# Designing a minibinder against a bacterial Rieske domain-containing protein

The target is a bacterial Rieske domain-containing protein.

Target sequence: MAEAFVAVAKISEIPVGQLKPVEVAGKRLLVCHTAEGFYAVDDTCTHDDGPLAEGWLEGNAIECPRHGARFDVTTGKVLCLPAAAPIKTYPTHVNGDEVQVNVG

Starting binder: GLERYLRELEGMGEEEALRFIRRVGRRLVRAVREAGHVSDEERVEIYMFFVRMKRLIKRQFAGNSNVMNAVIDEAKAAYIAVRDAIEAQ

All structures and binding outcomes here are computed predictions, with no experiment behind them.

## Variant 1

How does R43K+Y79R affect the starting binder, the first reference?

Prediction: The pair is expected to reduce affinity sharply. Binder Y79 lies against target W56 and hydrogen-bonds to target E63, while binder R43 only grazes target R66 and H67. The variant has no reliable pose, perhaps because arginine cannot replace the ring's packing.

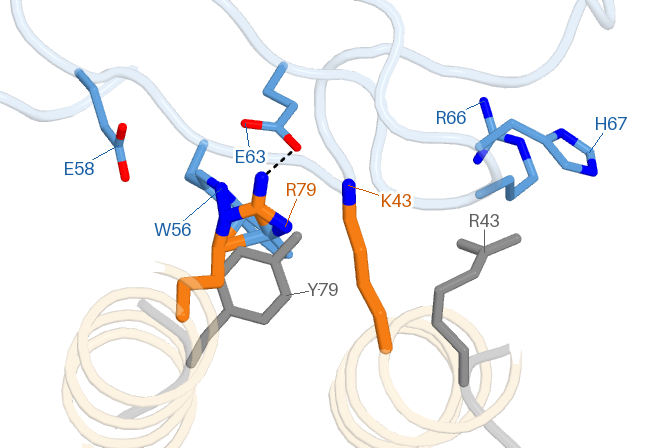
Y79R+R43K near target W56, E63, R66 and H67, with old side chains gray, new ones orange and target residues blue. Dashes in these pictures mark polar contacts in a single prediction; some don't hold up in repeat predictions, and the text doesn't count them.

## Variant 2

What does E14R+A75L do?

Prediction: It is predicted to be harmless, but no improvement, so the reference stays. Binder position 14 makes no lasting target contact either way. Leucine at 75 rests against target W56, which alanine hardly reaches, yet the added packing brings no evident gain.

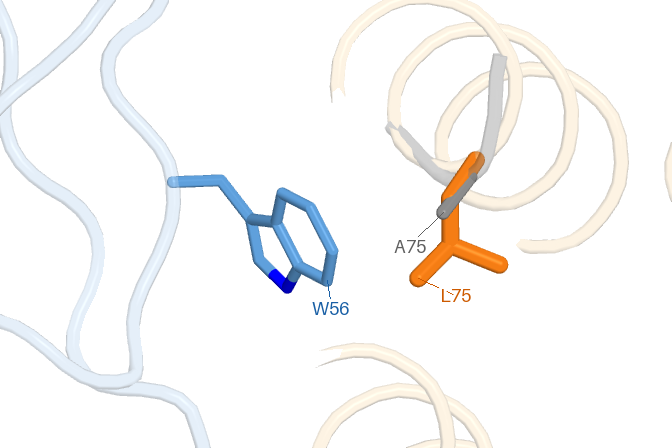
A75L beside target W56.

## Variant 3

How does D73L+K76M fare?

Prediction: A much weaker binder is expected. Binder D73 hydrogen-bonds to target Q18, and binder K76 to the backbone of target G17 and L57 while leaning on target W56. Neither nonpolar replacement can supply those bonds, which may explain why no dependable pose emerges.

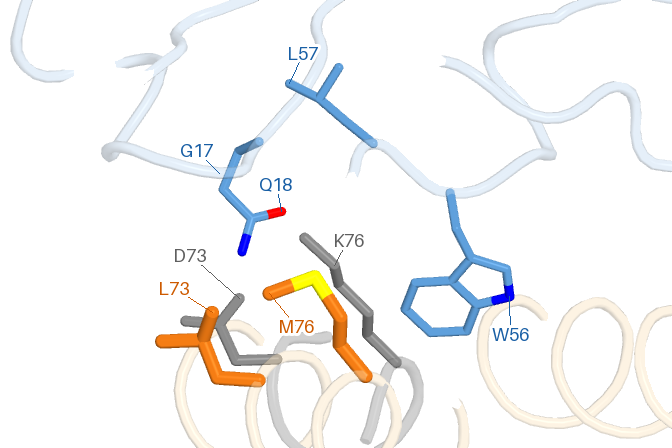
K76M+D73L with target G17, Q18, W56 and L57.

## Variant 4

What follows from R55Q+D73E?

Prediction: Affinity is expected to stay about level, and neither change is kept. Glutamine at 55 gives up arginine's salt bridge to target E54, while the longer acid at 73 retains the hydrogen bond to target Q18. That salt bridge appears dispensable here.

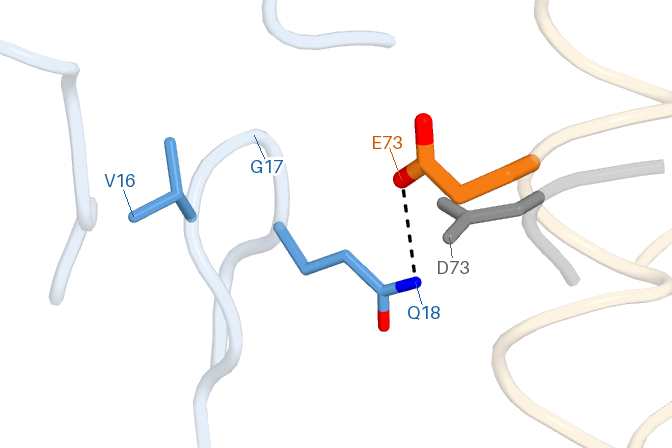
D73E near target V16, G17 and Q18.

## Variant 5

Does Y79W+R83I help or hurt?

Prediction: It is predicted to be very harmful. Binder R83 forms salt bridges with target E58 and E63, which isoleucine cannot do. Tryptophan may also fit less well than tyrosine beside target W56 and E63. The variant cannot be placed reliably, and either change could be responsible.

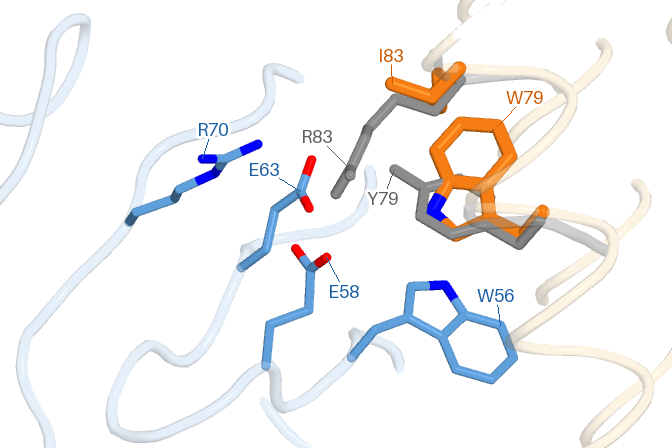
Y79W+R83I overlaid on the reference pose, near target W56, E58, E63 and R70.

## Variant 6

What is the effect of L56V+N69F?

Prediction: The pair is expected to enhance affinity greatly, and it becomes the reference. Binder position 56 has no persistent target contact before or after. Phenylalanine at 69 keeps asparagine's packing against target P15 and Q18, though the backbone hydrogen bond to Q18 disappears. An aromatic face plausibly suits the proline ring, but neither change is tested alone.

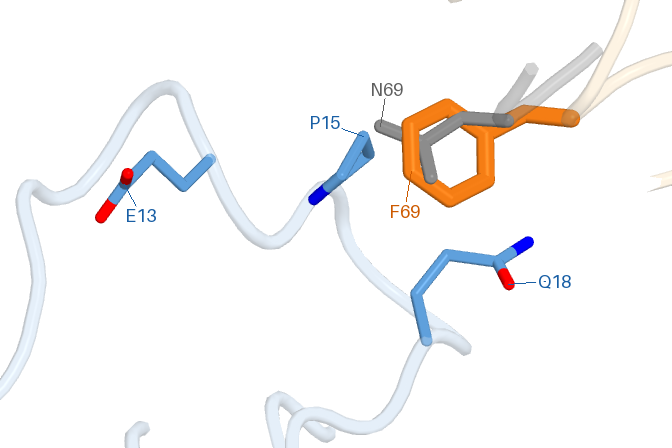
N69F beside target E13, P15 and Q18.

## Variant 7

How does R43Y+F50H compare with the new reference?

Prediction: It is expected to be a far weaker binder. Binder R43 only brushes target R66 and H67, as binder F50 does target W56. Such light contacts do not explain why the variant lacks a credible pose.

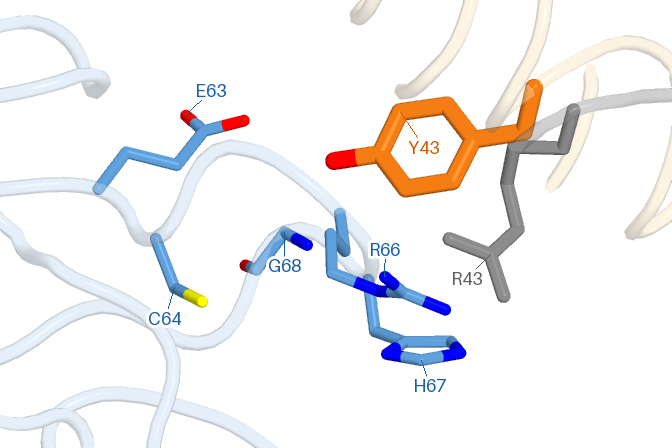
R43Y overlaid on the reference pose, near target R66 and H67.

## Variant 8

What happens with V44H+Y79H?

Prediction: These changes are predicted to be helpful, and both carry forward. Histidine at 44 packs against target R66, which valine scarcely reaches. At 79, the smaller ring preserves tyrosine's packing with target W56 and E63 and its hydrogen bond to E63. Binder Y47 also gains contact with target H67, and binder R83 with target R70, suggesting a closer overall fit.

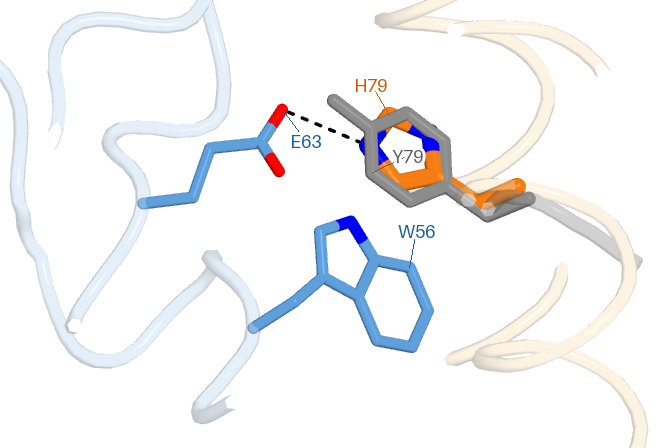
Y79H with target W56 and E63.

## Variant 9

How does F69H+R83Y fare?

Prediction: It is expected to reduce affinity severely, and no trustworthy pose is found. Histidine is more polar than the phenylalanine that covers target P15 and Q18, and tyrosine lacks the charge that pairs with target E58 and E63. Either difference could matter.

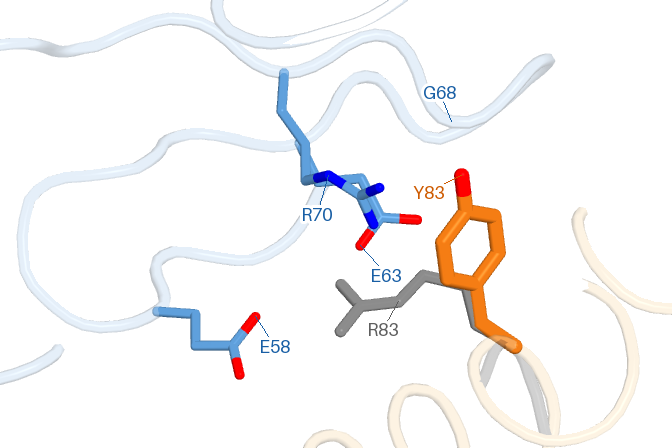
R83Y overlaid on the reference pose, near target E58, E63 and R70.

## Variant 10

What does V51S+K54I do?

Prediction: The combination is predicted to be highly harmful. Binder V51 sits against target E54 and P65. Binder K54 hydrogen-bonds to the backbone of target A53, E54 and G55 and lies along target E54 and W56. Serine offers less nonpolar surface and isoleucine's side chain cannot donate hydrogen bonds, possibly explaining the uncertain pose.

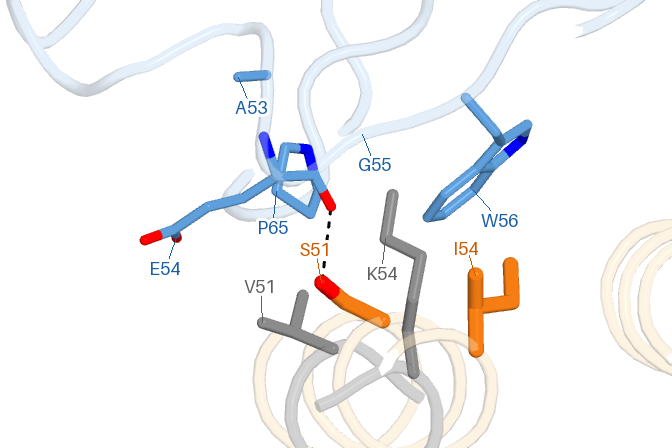
K54I+V51S with target A53, E54, G55, W56 and P65.

## Variant 11

Where does R55Y+I72Q leave the design?

Prediction: A much weaker binder is expected. Tyrosine at 55 loses the salt bridge to target E54 and finds no stable contact, while position 72 skims target Q18 and W56 either way. Since variant 4 tolerates losing that bridge, the contacts alone do not explain the drop.

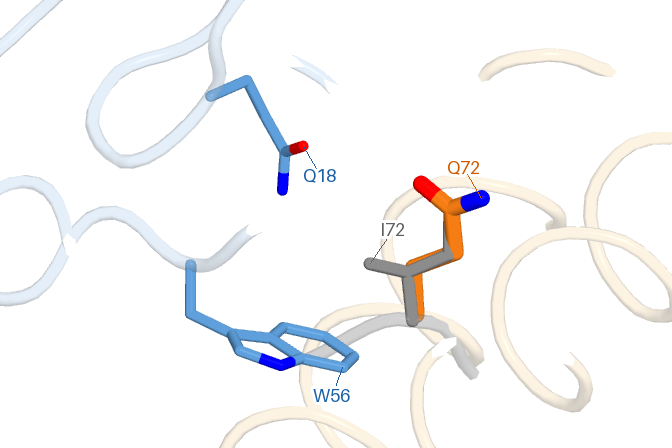
I72Q near target Q18 and W56.

## Variant 12

Does V51Y+R83W help or hurt?

Prediction: It is predicted to be very harmful, leaving no convincing pose. Tyrosine may crowd the space where valine meets target E54 and P65, and tryptophan cannot reproduce arginine's salt bridges to target E58 and E63.

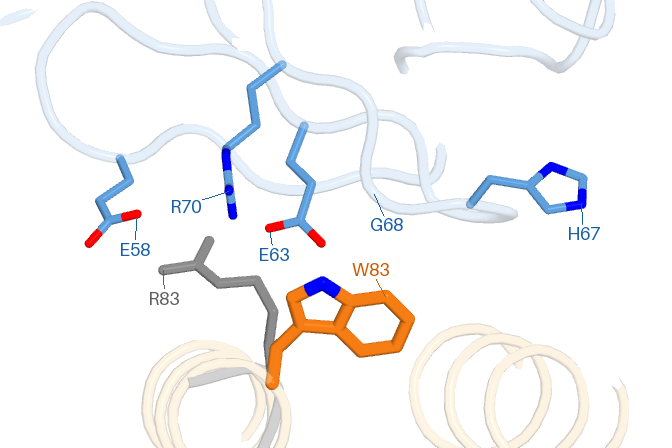
R83W overlaid on the reference pose, near target E58, E63 and R70.

## Variant 13

What follows from R55Y+F69L?

Prediction: The changes are expected to reduce affinity greatly. The charge that pairs with target E54 goes, as does the flat ring against target P15 and Q18. No pose is dependable, and because R55Y also appears in variant 11, leucine cannot be singled out.

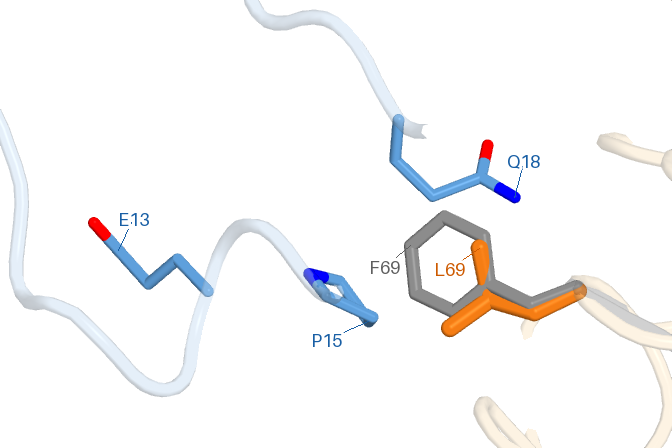
F69L overlaid on the reference pose, near target E13, P15 and Q18.

## Variant 14

What is the effect of K54Q+E87P?

Prediction: This variant is expected to be a weaker binder. Glutamine keeps packing and backbone hydrogen bonding with target E54 but loses lysine's contacts with target A53, G55 and W56. Proline, a poor helix former, removes the salt bridge to target R70.

The binder also shifts. Its Y47, V51 and F69 lose packing with target H67, E54 and P15, respectively. Binder H44 reaches target H67 and binder K76 bonds to the backbone of target A53, but binder R55 approaches the like-charged target R66.

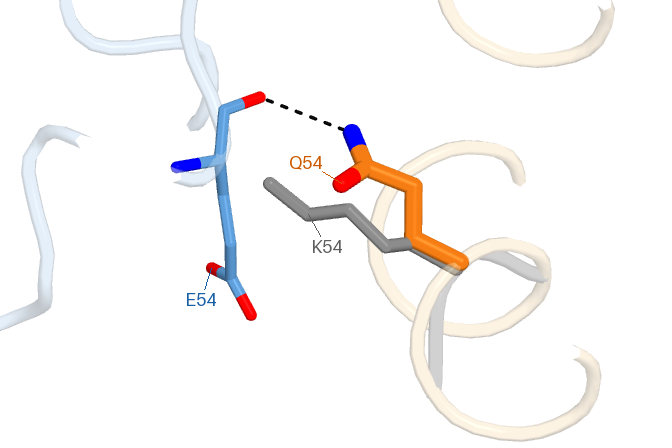
K54Q beside target E54, with the old binder overlaid on the new pose.

## Variant 15

How does F69N+I80R fare?

Prediction: It is predicted to be strongly harmful. Asparagine at 69 still meets target P15 but no longer Q18. Arginine at 80 keeps isoleucine's packing against target E58 and adds a salt bridge, while binder R83 loses its packing with target R70. Alongside variant 6, this suggests that phenylalanine at 69 matters.

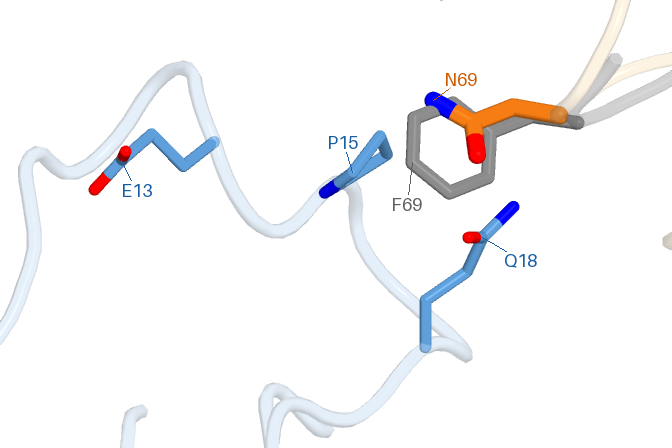
F69N near target E13, P15 and Q18.

## Variant 16

What happens with A75S+K76R?

Prediction: A far weaker binder is expected, with no reliable placement. Binder A75 hardly touches target W56, whereas binder K76 rests on it and bonds to the backbone of target G17 and L57. Arginine keeps the charge, but its broader tip may not fit; serine could also destabilize the helix.

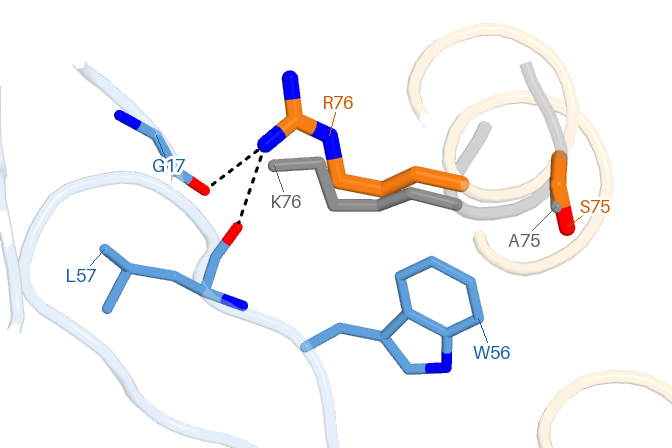
K76R+A75S with target G17, W56 and L57.

## Variant 17

What does M48S+V82T do?

Prediction: It is expected to enhance affinity, and it becomes the reference. Both binder positions turn more polar, but neither holds a steady target contact before or after, so the contacts leave the gain unexplained.

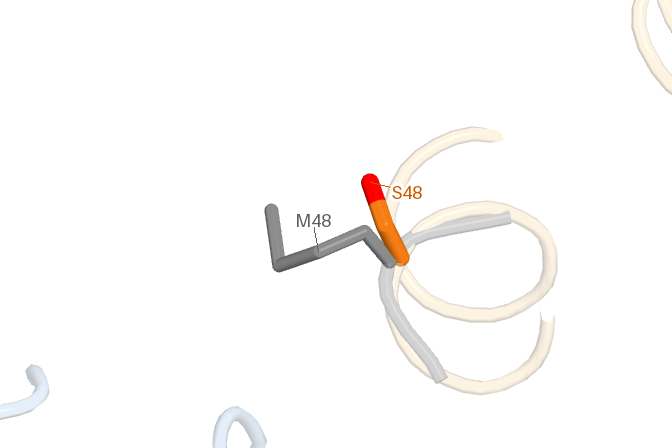
M48S, with no target residue close enough to draw.

## Variant 18

How does A75L+H79Y compare with this reference?

Prediction: The pair is predicted to be very harmful. Leucine adds packing against target W56, and tyrosine retains histidine's contacts with target W56 and E63, but binder R43 loses its packing with target H67. The larger side chains may disturb the fit, although variant 2 tolerates the same residues in the starting background.

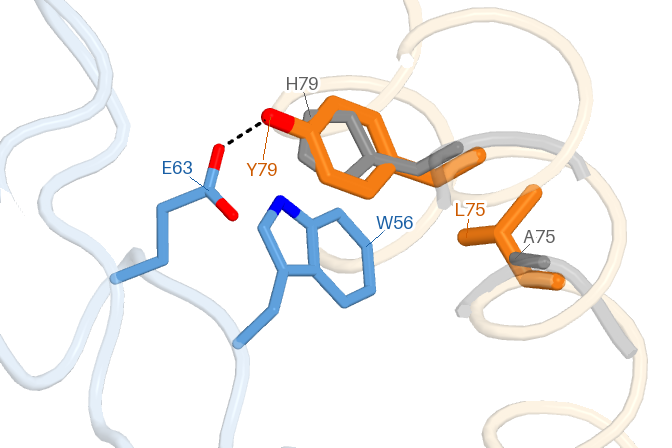
H79Y+A75L beside target W56 and E63.

## Variant 19

What follows from R43L+K76L?

Prediction: It is expected to reduce affinity steeply. In the reference, binder R43 bonds to the backbone of target R66 and lies against target H67, while binder K76 bonds to the backbone of target G17 and L57 and rests on target W56. Leucine side chains cannot form these bonds, a likely reason no credible pose remains.

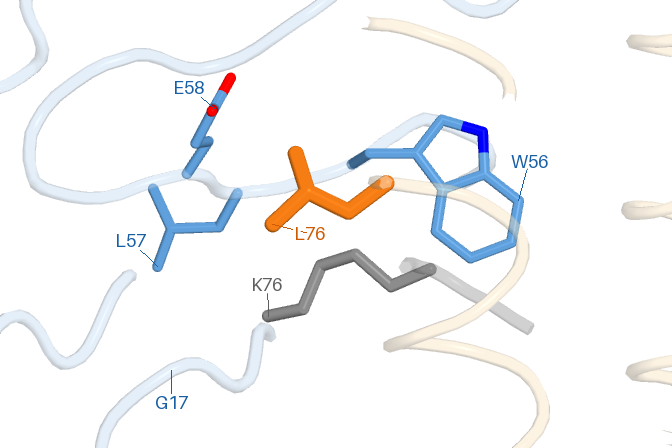
K76L overlaid on the reference pose, near target G17, W56, L57 and E58.

## What this target wants from a binder

The best design is variant 17, which carries V44H+M48S+L56V+N69F+Y79H+V82T and is expected to be a much stronger binder than the start.

Final binder: GLERYLRELEGMGEEEALRFIRRVGRRLVRAVREAGHVSDEERHEIYSFFVRMKRVIKRQFAGNSNVMFAVIDEAKAAHIATRDAIEAQ

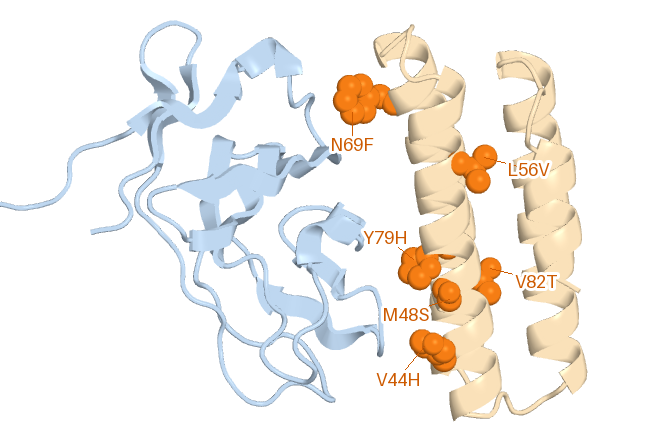
The final complex, with the target pale blue, the binder pale orange and side chains that differ from the start as orange spheres.

The predictions favor an interface on the binder's third and fourth helices, with lysines at 54 and 76 that lie against target W56 and hydrogen-bond to nearby target backbone. They also favor phenylalanine at 69 against target P15 and Q18, histidine at 79 against target W56 and E63, and arginine at 83 paired with target E58 and E63.

Around these, the favored design has a compact valine at 51 on target P65, arginine at 43 and tyrosine at 47 against target H67, and isoleucine at 80 on target E58. Acids at 73 and 87 meet target Q18 and R70, respectively.

The predictions argue against replacing either lysine, removing the charge at 83, giving up phenylalanine at 69 or placing tyrosine at 55, where glutamine is tolerated. Because all changes come in pairs, each single-position preference remains an inference.